Designing a minibinder for ribonuclease VapC

A phenylalanine on a helix of the bacterial ribonuclease VapC lies at the heart of this site, where several nonpolar side chains from the starting minibinder's first helix meet it.

Target sequence: MSEILVDTCVWIDFFAGRPLPRLEEALQEGRVRLSPVVAAELLSGARTGAEQKKLRAFLLELETPEFGIGHWFEVGALRQKLMKRGLQVSTPDAHVAQAALDGGGSLYSFDKIFQKMAAWIPLKIIV

Starting binder: RRYGISSVALIQAILMAALRSGRRLSEREFARRVVRVLETDPIFRELFSEEERQRVLRYYRRRAQ

The predicted pose of the binder on its target:
């Protein structure tokens, strides 16, 4: 059972009530991993304090990998590698991609940038 | 940046995460666990209105049979 890192855009659709069976299965099987950057983005987009409180309760149920300075060195190296291939990638996106790679390479995202990255790194994109 | 959150979707998300296991549960088995947790764990009364909680309970009680 492979771990899946889930990007912000997927969470937003899920919280809006869109049925996402692959996400539901991963949640029930304990395969979902949460990036602290994704958590921050989700919390900053909540409309009310009550929504934020509920959202925090959910996010605290998820496993969040630890990221020390070495991870961020890898993120910088990844950005440089992709820039050499002509692909401009933000630090948050490079972090998400690197976090997914560290967890077996599976990332759930609708953002096309990750499909472009997958030409150069062993990233498996779930859509 | 800002987005809408369905209270029902969020209750279901919390339940899926909190009741996670190393195996896939049948729909009935999962529903039975959901009903038990919603009836016994005070966190759901703290986070959600009684109306929200009862809506999710009605959904899962049907599936727990």
């Amino acid at each position: 059972m492979s771990e899946i890192l889930v990007d912000t855009c997927v969470w937003i659709d899920f919280f809006a009530g869109r049925p996402l069976p692959r996400l539901e299965e991963a949640l029930q099987e304990g395969r979902v991993r949460l990036s602290p950057v994704v958590a921050a983005e989700l919390l900053s987009g909540a409309r009310t304090g009550a929504e934020q409180k509920k959202l925090r309760a959910f996010l605290l149920e998820l496993e969040t990998p630890e990221f020390g300075i070495g991870h961020w060195f890898e993120v910088g190296a990844l950005r440089q590698k992709l820039m050499k291939r002509g692909l401009q990638v933000s630090t948050p996106d490079a972090h998400v991609a690197q976090a997914a790679l560290d967890g077996g390479g599976s990332l759930y995202s609708f953002d096309k940038i990750f499909q472009k990255m997958a030409a150069w790194i062993p990233l498996k994109i779930i859509v | 940046r800002r987005y809408g959150i369905s209270s029902v979707a969020l209750i279901q998300a919390i339940l899926m995460a909190a009741l996670r296991s190393g195996r896939r549960l049948s729909e009935r088995e999962f529903a039975r666990r959901v009903v038990r947790v919603l009836e016994t764990d005070p966190i759901f009364r703290e986070l959600f209105s009684e109306e929200e909680r009862q809506r999710v309970l009605r959904y899962y009680r049907r599936r727990a049979q």

All structures and binding changes here are computed predictions, not laboratory measurements. Each candidate edits the parent sequence, the best binder so far, which stays unchanged unless a candidate beats it. Residues belong to the binder unless marked as the target's.

1. G4 and G22 graze the target, and E52 forms a salt bridge with target K54. Do G4->S, G22->V and E52->R improve, impair or maintain binding? Result: They likely impair it greatly. No reliable pose emerges. Arginine may repel the lysine, or the loops may need flexible glycines.

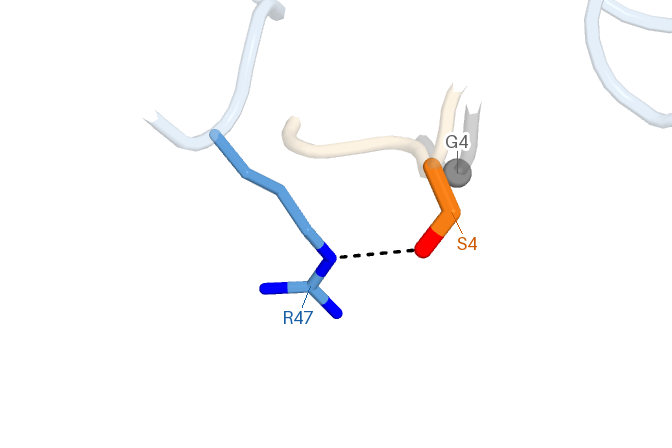
G4->S near target R47, with the old side chain gray, the new one orange and the target's residues blue. Throughout, dashed lines are the polar contacts of just the one model drawn; the description keeps to bonds found in a majority of the models.

2. L47 rests against target K53. What does L47->V do to affinity? Result: It sharply lowers predicted affinity. Valine touches target K53 and K54, and S7 gains a hydrogen bond to the latter, but R20 loses its salt bridge to target E61. The shorter side chain may shift how the binder sits.

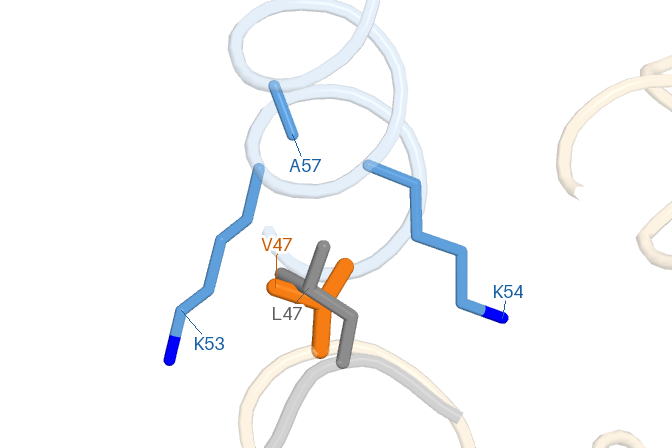
L47->V beside target K53, K54 and A57.

3. Y3 hydrogen-bonds to the backbone of target L42, M16 lies against target E24, L27 and Q28, and R20 pairs with target E61. Could you say whether Y3->F, M16->Y and R20->G are favourable? Result: No, they are predicted to be strongly unfavourable. Y16 adds target F14, but the hydrogen bond and salt bridge vanish, losses that probably outweigh the extra packing.

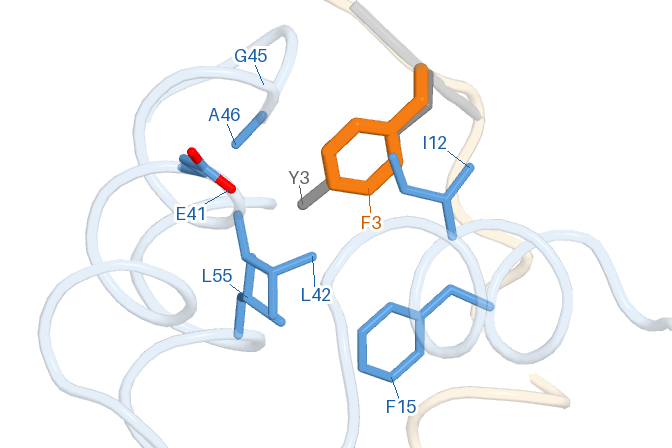
Y3->F among target I12, F15, L42 and G45.

4. F48 leans on target K54, whose charge pairs with E52. Do F48->E and E52->D improve, impair or maintain binding? Result: They likely impair it severely. The binder's placement becomes uncertain. Glutamate may cover the lysine's hydrocarbon stem poorly, and aspartate may fall short of its tip.

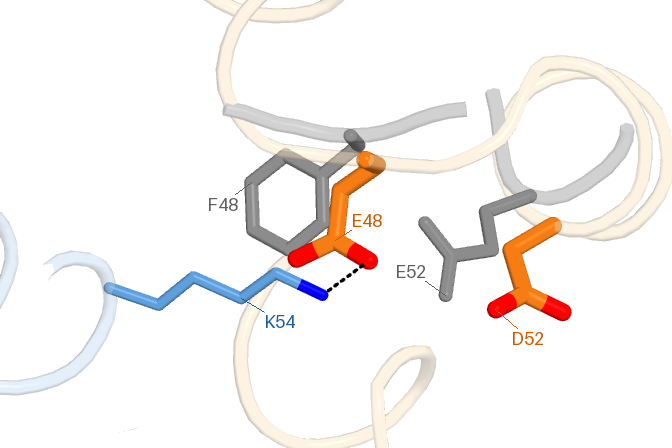
F48->E and E52->D beside target K54.

5. Y3 nestles among target I12, L42 and G45, I14 meets target F58, and L47 meets target K53. What do Y3->E, I14->M and L47->K do to affinity? Result: They are expected to lower it greatly. No dependable complex is modelled, perhaps because charges replace side chains that supplied nonpolar packing.

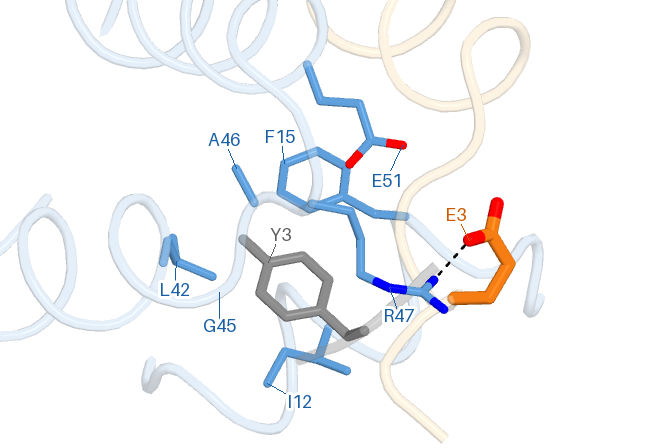
Y3->E among target I12, L42, G45 and R47.

6. L10 contacts target F15, K54 and F58, and F48 also covers that lysine. Are L10->Y and F48->L favourable? Result: No, predicted binding is much weaker. Y10 bonds to the lysine's backbone but leaves both phenylalanines, L48 hardly reaches the target, and R20's salt bridge breaks. Tyrosine may be too bulky and polar here.

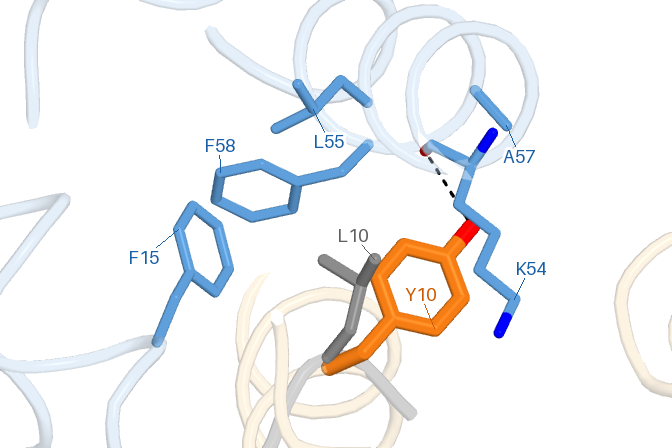
L10->Y with target F15, K54 and F58.

7. I14 sits against target F58. Does I14->M alone improve, impair or maintain binding? Result: It likely impairs it. Methionine keeps that contact, but target E61 loses A17's packing and R20's salt bridge. Branched isoleucine may hold the helix in a better position.

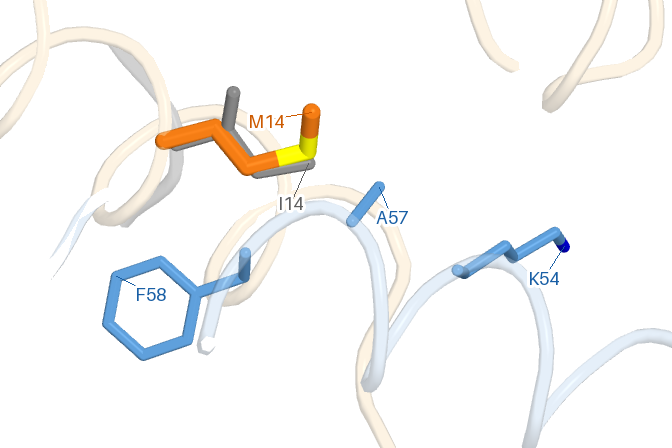
I14->M near target K54, A57 and F58.

8. R20 contacts target Q28, G30 and E61, while F30 skims target Q28. What do R20->M and F30->K do to affinity? Result: They lower computed affinity steeply. K30 hydrogen-bonds to target Q28 and E46 pairs with target K53, but M20 retains only target G30, and S21 loses its backbone bond to target Q28. Losing arginine's charge probably contributes.

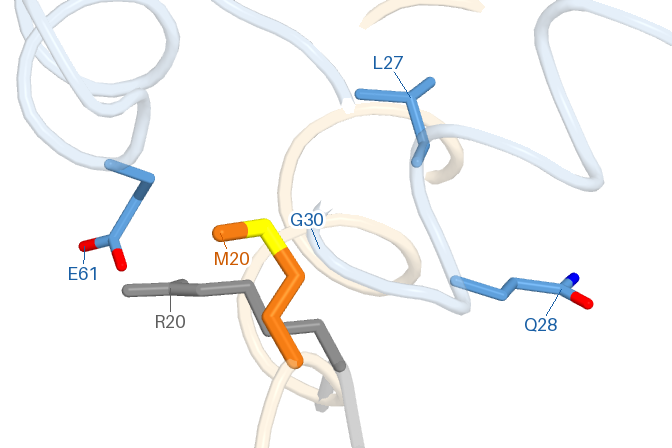
R20->M among target L27, Q28, G30 and E61.

9. F30 only brushes target Q28. Is F30->M favourable? Result: No, it is modelled as very unfavourable. Methionine packs against that glutamine, and the contacts do not explain the decline.

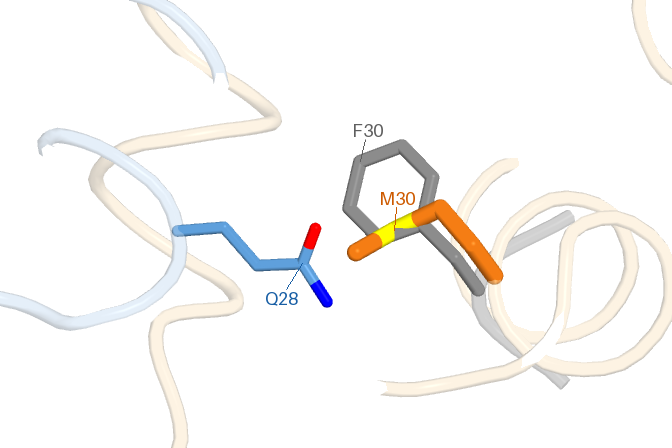
F30->M beside target Q28.

10. A17 fits against target F58 and E61. Does A17->M improve, impair or maintain binding? Result: It likely impairs it greatly. Methionine additionally reaches target L27 and L62, but R20 loses target G30 and its salt bridge. Extra bulk may displace the neighbouring arginine.

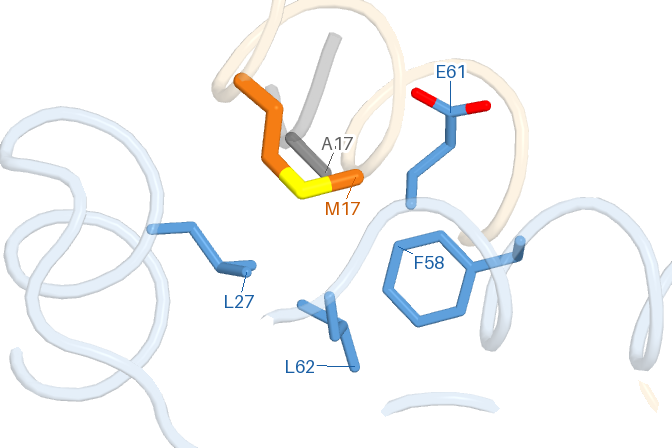
A17->M among target L27, F58, E61 and L62.

11. R1 grazes target S44 and G45, and F30 grazes target Q28. What do R1->E and F30->I do to affinity? Result: Predicted affinity falls sharply. I30, S21 and R23 gain contacts with target Q28, while M16, A17 and R20 each lose packing, suggesting that the first helix sits less well.

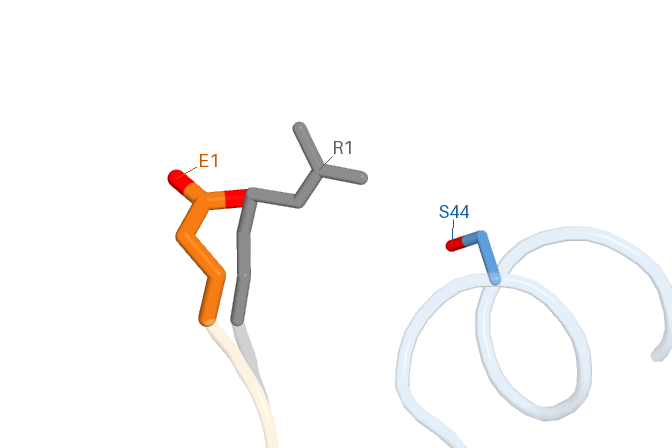
R1->E near target S44.

12. R1 lightly touches target S44 and G45, and S6 makes a backbone hydrogen bond with target F15. Could you say whether R1->Q and S6->N are favourable? Result: Yes, predicted binding improves, and both edits enter the parent sequence. N6 keeps the backbone bond and Q1 remains peripheral, so the contacts offer no clear explanation.

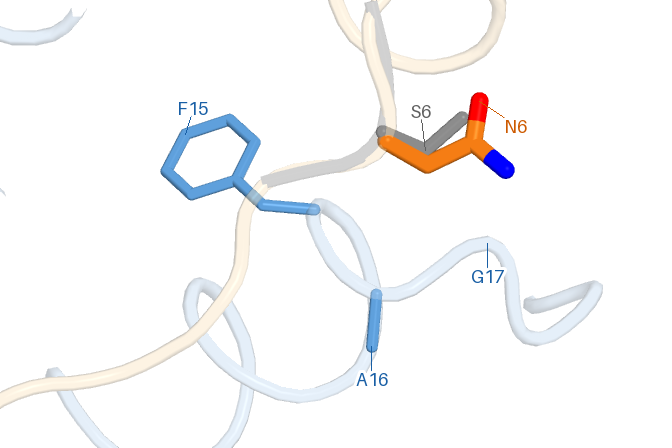
S6->N beside target F15, A16 and G17.

13. A13 faces target F14 and F58. Does A13->F improve, impair or maintain binding? Result: It likely impairs it severely. The ring keeps both partners, and S7 and A18 gain contacts, but M16 leaves target L27 and R20's salt bridge opens. A large side chain may wedge the helix away.

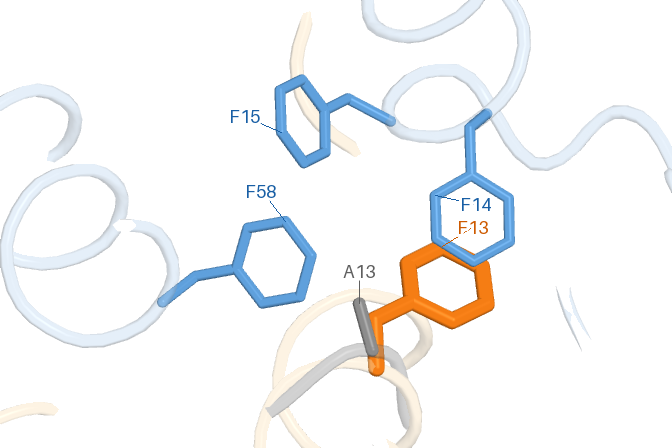
A13->F against target F14, F15 and F58.

14. Y3 bonds to the backbone of target L42, A9 skims target F14, F15 and G17, and R24 pairs with target E25. What do Y3->F, A9->L and R24->I do to affinity? Result: They are expected to lower it greatly. No trustworthy pose appears. The missing hydroxyl, added bulk or lost charge could each contribute.

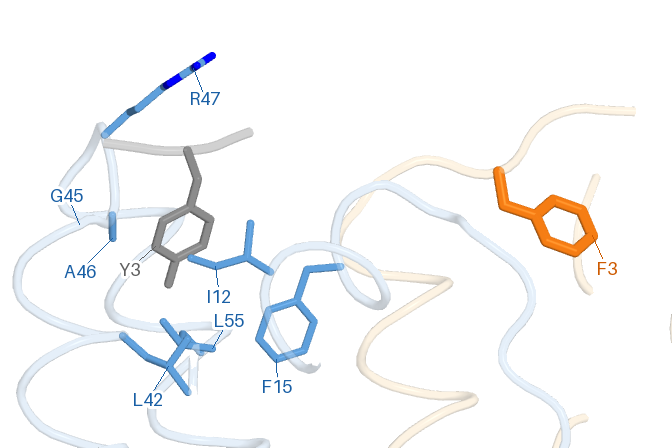
Y3->F, with the candidate laid onto the earlier design's pose, among target I12, L42 and G45.

15. R20 lies along target Q28 and G30 and pairs with target E61. Is R20->Y favourable? Result: No, it is predicted to be strongly unfavourable. Tyrosine covers target Q28, E29 and G30 but cannot form the salt bridge, while A17 leaves target F58 and S21 loses its backbone bond. Packing apparently cannot replace the charge.

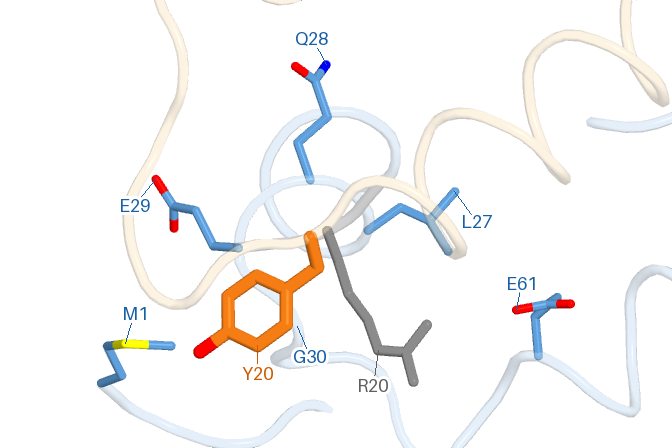
R20->Y near target Q28, E29, G30 and E61.

16. L10 touches target F15, K54 and F58, and A13 touches target F14 and F58. Do L10->M and A13->L improve, impair or maintain binding? Result: They likely impair it greatly. M10 adds target L55 and L13 adds target F15, yet R20's salt bridge disappears. The resemblance to A13->F suggests crowding at position 13.

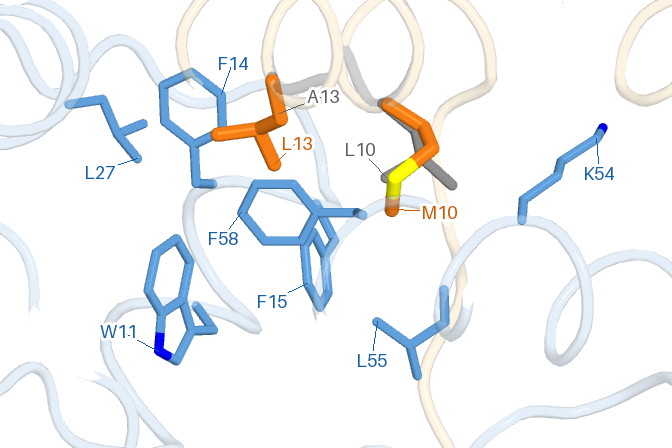
L10->M and A13->L with target F14, F15, L55 and F58.

17. R2 packs and hydrogen-bonds with target R47, and Y3 contacts target I12, L42 and G45. What do R2->E and Y3->S do to affinity? Result: They lower modelled affinity. Neither new residue keeps a lasting contact. Glutamate may lack arginine's reach, and serine is probably too small to fill tyrosine's place.

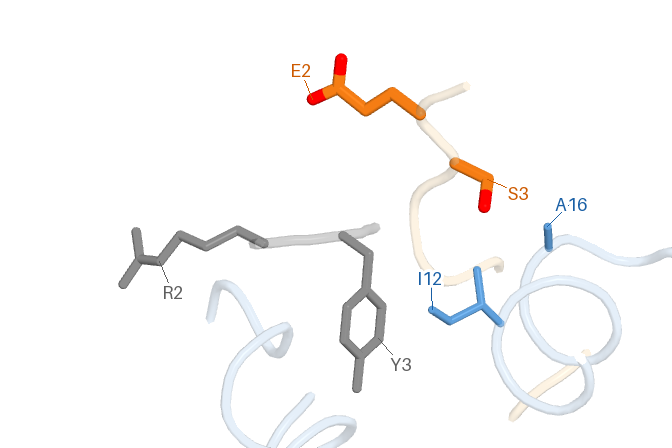
R2->E and Y3->S, with the old binder laid onto the new pose, near target I12 and A16.

18. A18 scarcely reaches target E61. Could you say whether A18->M is favourable? Result: Yes, predicted binding improves, and the edit joins the parent sequence. Methionine packs against that glutamate with no loss elsewhere, probably because this position has room for a longer side chain.

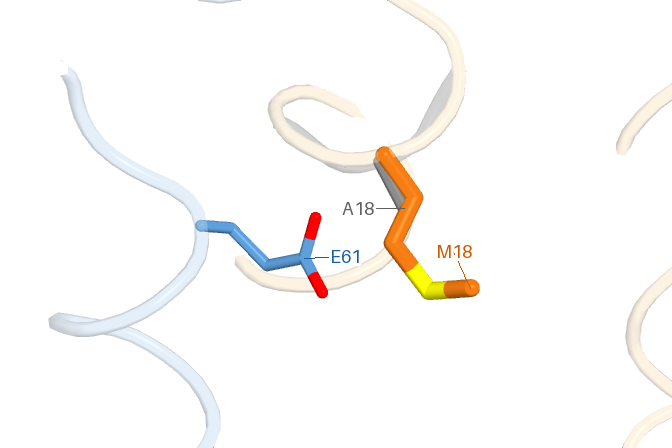
A18->M beside target E61.

19. R2 contacts target R47, L10 contacts target F15, K54 and F58, and the binder's E51 has no lasting target partner. Do R2->Y, L10->M and E51->R improve, impair or maintain binding? Result: They likely improve it, and all three are kept. Y2 trades a hydrogen bond for packing across target G45, A46 and R47, M10 adds target L55, and R51 remains unengaged. Broader packing may explain the gain, though no edit can be credited separately.

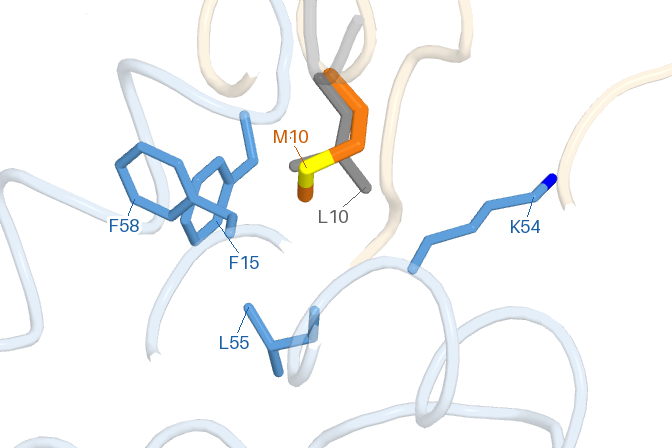
L10->M among target F15, K54, L55 and F58.

The best design is candidate 19, which carries R1->Q, R2->Y, S6->N, L10->M, A18->M and E51->R. It has a confidently modelled interface and is predicted to bind far better than the start.

Final binder: QYYGINSVAMIQAILMAMLRSGRRLSEREFARRVVRVLETDPIFRELFSERERQRVLRYYRRRAQ

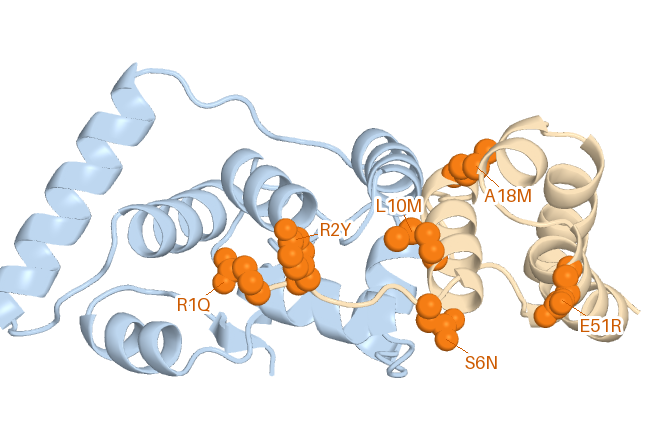
The whole final complex, with the target pale blue, the binder pale orange and side chains that differ from the start as orange spheres.

What does this target want from a binder? The predictions favour a nonpolar helix face over target F14, F15 and F58, with small alanines at binder positions 13 and 17, and possibly 9. They favour isoleucine at 14, an aliphatic side chain such as methionine at 10, and methionine at 18, where there appears to be space.

At one end of that helix, they favour Y3, whose ring and hydroxyl both engage the target, alongside Y2 and the backbone bond from N6. At the other, they favour R20 paired with target E61, since every candidate that loses this salt bridge fares worse. They also favour keeping F30, and keeping L47 and F48 against target K53 and K54. They argue against bulk at 13 and 17, charges in place of the packing residues at 3, 47 and 48, and new contacts gained at the expense of R20.